The target is citrate lyase holo-[acyl-carrier protein] synthase from Clostridium: MNRDLLIVGKKILVAKEKRYLKRLNFSENSNCIIELSLNVPGIPKVGPMWKLVFRLCVKAIEENIPSQLLFSDVNIAGYYAVFNSYISLTETKIRSCLIEEEAEWGRLVDIDCFKDNKKISRKDIGLKERKCMICSNPNSVCIGKHLHSVEELRKKAEVICKNLKWR

The starting design is a minibinder of 84 residues: SRRRREIRRFLEESRADSARFAEVFAGDGRERQAREFRSLVRVIDAFRRRLDEAGGADDDELRALLDEIESVRAGYMALIAFRN

The site centres on the target's N-terminal helix, where Leu6, Gly9 and Leu13 form a nonpolar surface flanked by charges such as Lys10, Glu17 and Arg23. The binder lays its first and third helices against it, also reaching the target's Gly42 loop and a patch around Ile143. All structures and changes in binding here are a computer model's predictions, with nothing measured. Each variant is built from and compared with the best design so far, called the working design.

What do A57M and A74V do together? The binder's Ala57 sits in a loop with no lasting target contact, while Ala74, in helix 3, touches target Met1.

Result: The variant is a better predicted binder and becomes the working design. Val74 rests against target Asn2, Leu5 and Leu6, while Met57 stays unengaged. Valine plausibly covers the leucines better, but neither edit is tested alone.

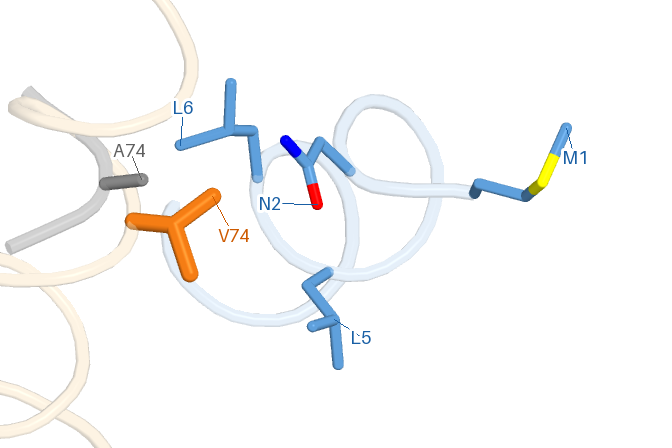
A74V beside target Met1, Asn2, Leu5 and Leu6, with the old side chain gray, the new one orange and target residues blue. Only one of the repeated predictions is pictured each time, with dashes for its possible hydrogen bonds; a bond that most other predictions lack is treated as absent in the text.

How about D28N with L79R? Binder Asp28, in helix 1, lies against target Tyr20 and forms a salt bridge with Arg23, close to the like charge of Glu35. Binder Leu79, in helix 3, touches target His146.

Result: The predicted effect is positive, and both edits are kept. Asn28 retains target Tyr20 and hydrogen-bonds to Arg23, and Arg79 still meets target His146. The neutral amide may ease repulsion from Glu35, though the gain could equally come from position 79.

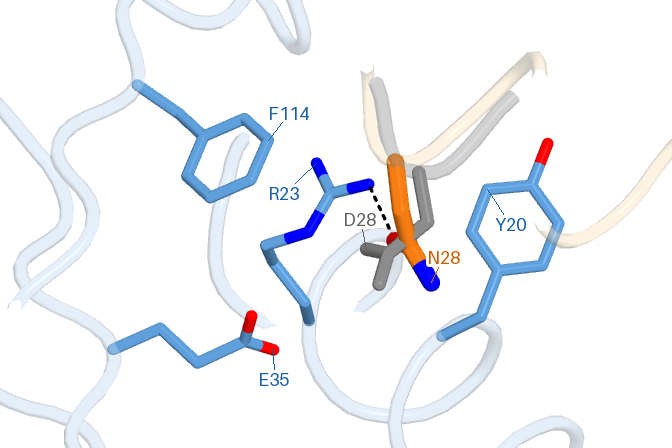
D28N with target Tyr20, Arg23, Glu35 and Phe114.

What happens with D17F? Asp17, in the binder's first helix, forms a salt bridge with target Lys10.

Result: Predicted binding is sharply reduced, and Asp17 stays. The variant cannot be placed reliably on the target, so its contacts are unknown. Losing the charge pair and putting a bulky ring in its place is the likely cause.

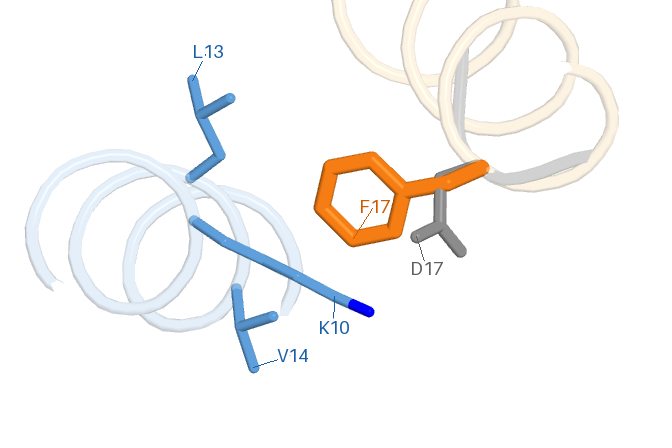
D17F overlaid on the earlier design's pose, near target Lys10, Leu13 and Val14.

What if F25L and F82I turn two aromatic side chains aliphatic? Binder Phe25, in helix 1, touches target Leu13. Binder Phe82, in helix 3, sits among target Leu5, Val8, Gly9, Ile12 and Ile43, with a backbone hydrogen bond to Gly42.

Result: The pair comes out far behind in the prediction and is dropped. Leu25 has no stable partner, and Ile82 keeps the backbone bond but loses target Val8, Gly9 and Ile12. The smaller side chains probably cannot fill the space the rings did, though their shares of the loss are unknown.

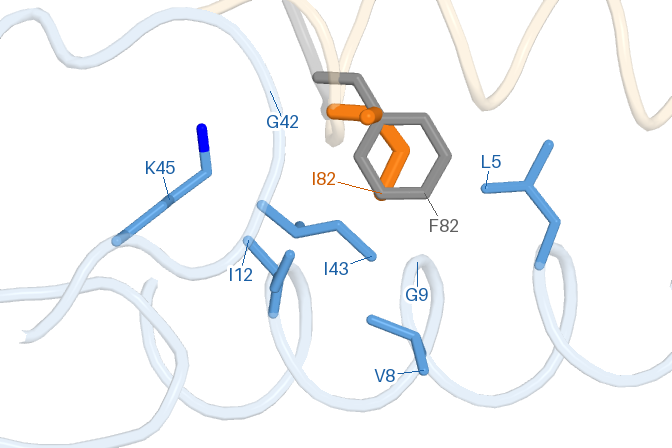
F82I among target Leu5, Val8, Gly9, Ile12, Gly42, Ile43 and Lys45.

How do two glutamines, V24Q and R83Q, fare? Binder Val24, in helix 1, touches target Glu17 and Tyr20. Binder Arg83, ending helix 3, lies on target Ile143 and Leu153 and hydrogen-bonds to the backbone of His148.

Result: This is a large predicted loss, and neither edit is kept. Gln24 has the same neighbours as valine, but Gln83 holds only target Leu153. Polar amides may be poor substitutes for the nonpolar surface of valine or of arginine's long stem.

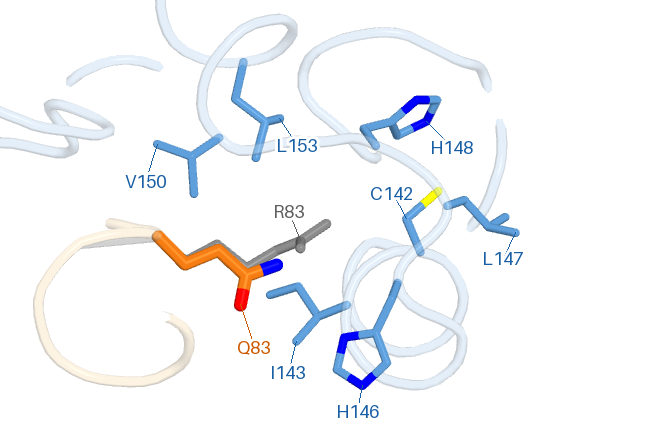
R83Q near target Ile143, His148, Val150 and Leu153.

What does adding bulk with G27L and N28W do? At the end of binder helix 1, the Gly27 backbone and Asn28 both hydrogen-bond to target Arg23, and Asn28 touches target Tyr20.

Result: The variant is a poorer predicted binder and is set aside. Both new residues touch target Tyr20, and the tryptophan also reaches Lys16 and Arg19, but the bonds to Arg23 vanish. The added packing apparently fails to make up for them.

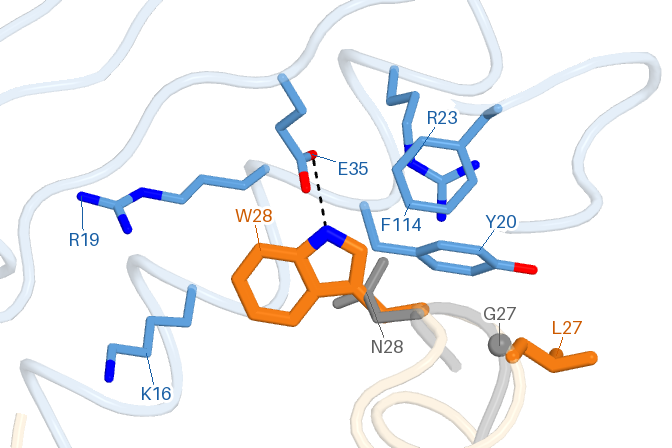
G27L and N28W with target Lys16, Arg19, Tyr20 and Arg23.

What about R73M? Arg73, in binder helix 3, leans on target Leu6.

Result: Predicted binding is improved, and Met73 joins the working design. It touches the same leucine, and binder Glu70 now packs against target Arg3 and Leu6. An uncharged, flexible side chain probably suits this greasy spot better than arginine.

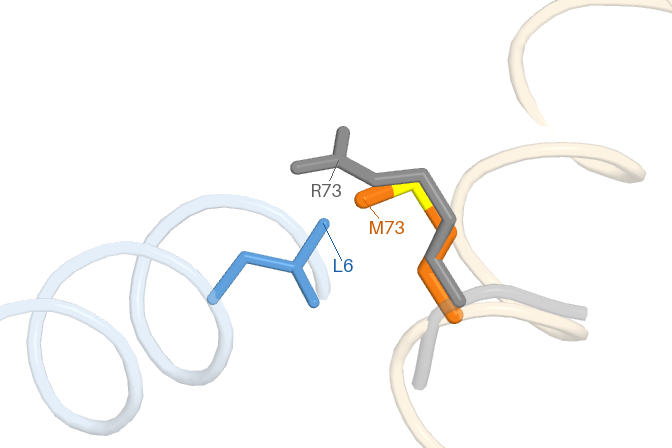
R73M next to target Leu6.

How does helix 3 respond to R79K and R83F? Binder Arg79 now only grazes target His146, while Arg83 lies on target Ile143 and Leu153.

Result: Predicted binding is essentially unchanged, so the working design stands. Lys79 meets target His146, and Phe83 covers target Ile143 and Leu153. This suggests that nonpolar contact matters more than charge at position 83.

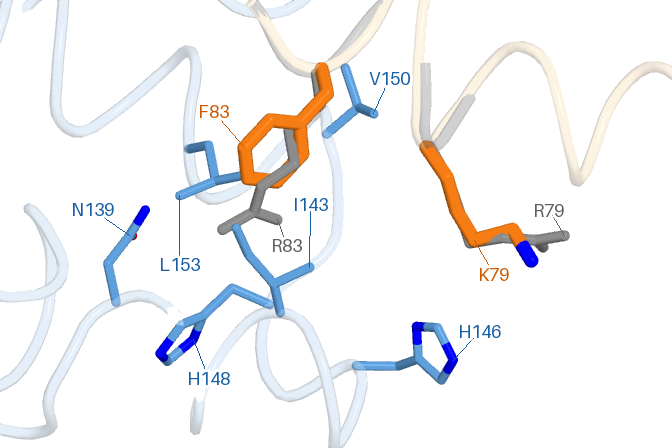
R79K and R83F near target Ile143, His146 and Leu153.

What comes of two isoleucines in helix 3, E70I and A81I? Binder Glu70 touches target Leu6 and forms a salt bridge with Arg3. Binder Ala81 faces target Gly9, Ile12 and Leu13, with a backbone hydrogen bond to Lys45.

Result: The prediction is about level, and neither edit is adopted. Ile81 adds target Lys16, while Ile70 keeps target Leu6 but gives up Arg3. The bridge from binder Asp17 to target Lys10 also disappears. Extra packing may offset the lost charge pairs, and that bridge alone may not explain the D17F result.

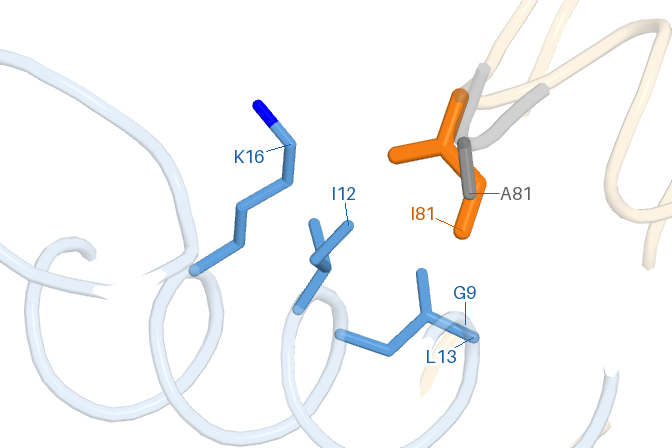
A81I with target Gly9, Ile12, Leu13 and Lys16.

What does the charge reversal E6R do? Glu6, in binder helix 1, has no persistent contact with the target.

Result: The predicted effect is neutral, and Glu6 stays. Arg6 finds no partner either, as expected for a position outside the interface.

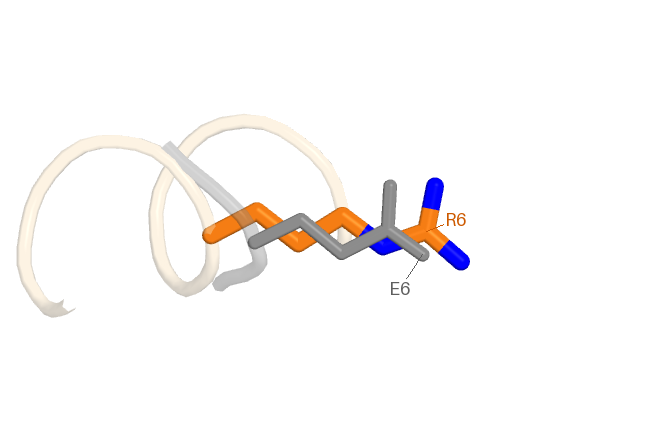
E6R, with no target residue near enough to draw.

And N28E? Binder Asn28 touches target Tyr20 and hydrogen-bonds to Arg23.

Result: There is no clear predicted gain or loss, so Asn28 remains. Glu28 keeps target Tyr20 and forms a salt bridge with Arg23, but sits near Glu35. Attraction and repulsion may roughly cancel.

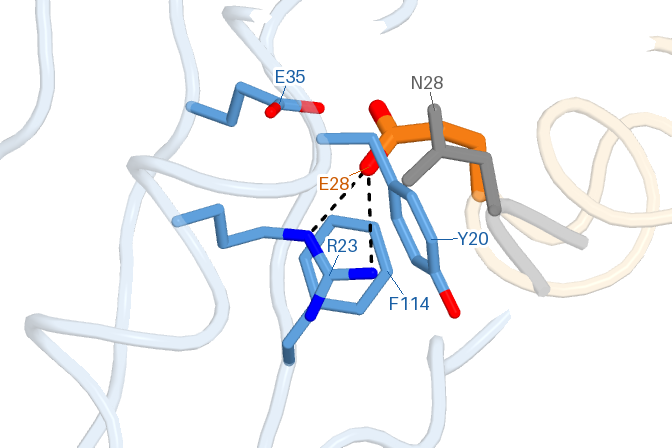
N28E with target Tyr20, Arg23, Glu35 and Phe114.

What follows from M77S? Met77, in binder helix 3, lies over target Gly9 and Leu13.

Result: The variant is a far poorer predicted binder and is discarded. It is modelled in a different pose, with Ser77 touching target Met49 and hydrogen-bonding to Glu158. Methionine probably fills the space over Gly9 in a way that small, polar serine cannot.

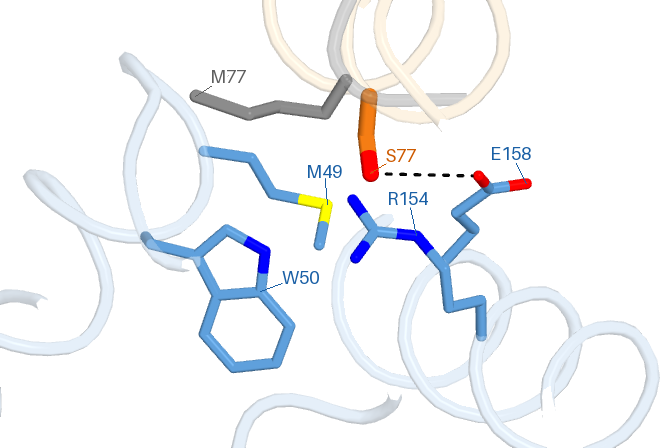
M77S with the earlier binder overlaid on the variant's pose, near target Met49, Trp50, Arg154 and Glu158.

How does a positive charge, N28R, compare? Binder Asn28 again starts against target Tyr20, hydrogen-bonded to Arg23.

Result: It comes out behind in the prediction and is not kept. Arg28 touches target Tyr20 but loses the bond to Arg23, and several packing contacts along binder helix 1 shift. Repulsion between the two arginines is a plausible cause.

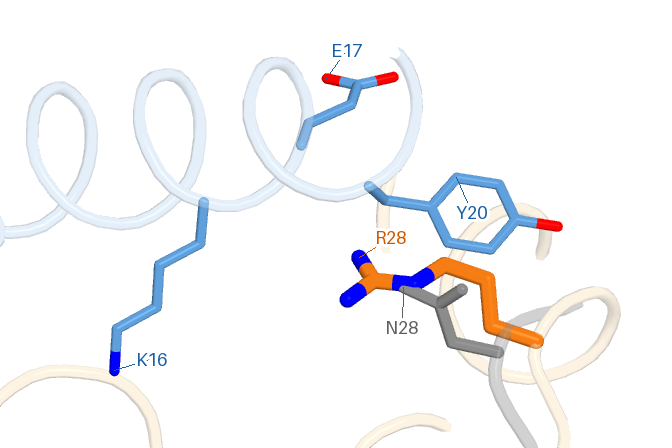
N28R with the earlier binder overlaid on the variant's pose, near target Lys16, Glu17 and Tyr20.

What if N28D and V74A restore two starting residues? Binder Asn28 engages target Tyr20 and Arg23, and Val74 touches target Asn2, Leu5 and Leu6.

Result: Predicted binding is about the same, and the working design is retained. Asp28 regains its salt bridge to target Arg23, near Glu35. Ala74 touches only target Asn2, but binder Met77 picks up target Leu6, perhaps compensating. This cautions against crediting the earlier gains to Asn28 or Val74 alone.

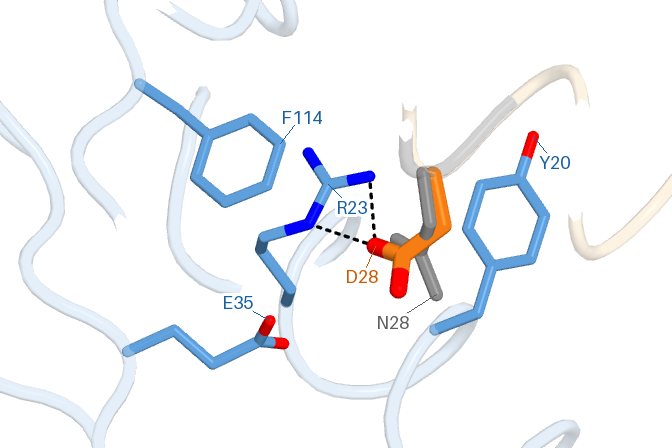
N28D with target Tyr20, Arg23, Glu35 and Phe114.

What is the effect of L66H with R79Q? In binder helix 3, Leu66 just brushes target Arg3, as Arg79 does target His146.

Result: The variant roughly ties in the prediction and is not carried forward. His66 and Gln79 make the same glancing contacts, which suggests tolerant positions at the rim.

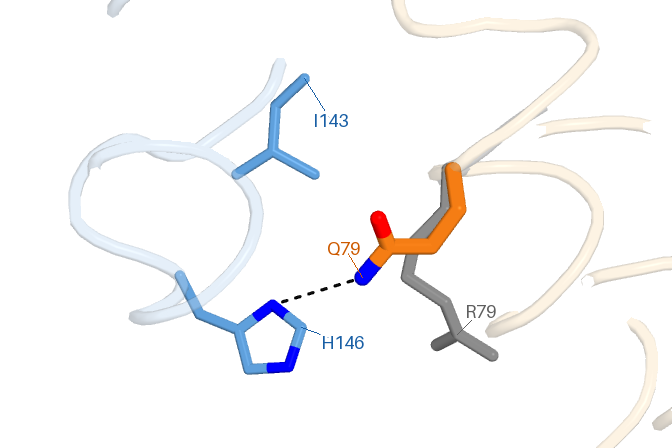
R79Q near target Ile143 and His146.

The best design overall carries D28N, A57M, R73M, A74V and L79R, and is a far better predicted binder than the start: SRRRREIRRFLEESRADSARFAEVFAGNGRERQAREFRSLVRVIDAFRRRLDEAGGMDDDELRALLDEIESVMVGYMARIAFRN

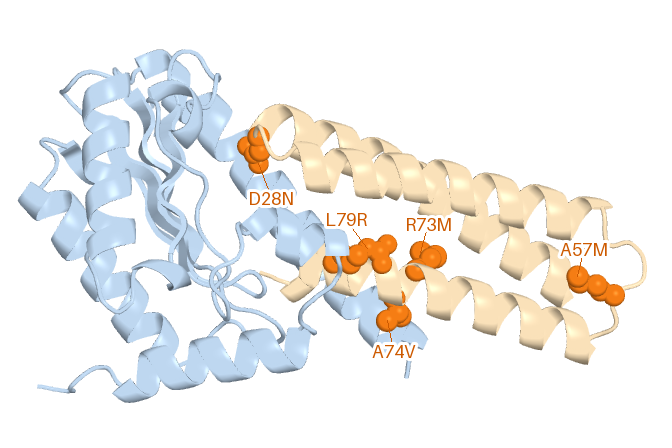
The final complex, with the target pale blue, the binder pale orange and side chains that differ from the start as orange spheres.

The predictions favor a binder that covers the target's N-terminal helix with substantial nonpolar side chains: Met73 on target Leu6, Met77 over target Gly9 and Leu13, and the rings of Phe25 and Phe82, which were tested only together. Binder position 83 appears to need enough hydrocarbon to span target Ile143 and Leu153, as arginine and phenylalanine do.

Around that core, they favor Asp17 opposite target Lys10, and asparagine, aspartate or glutamate at binder position 28 to engage target Arg23. Binder positions 6, 66 and 79 look tolerant. The changes to avoid are a bulky ring at 17, a small polar residue at 77, arginine at 28, and the paired edits that add bulk at 27 and 28, shrink 25 and 82, or put glutamine at 24 and 83.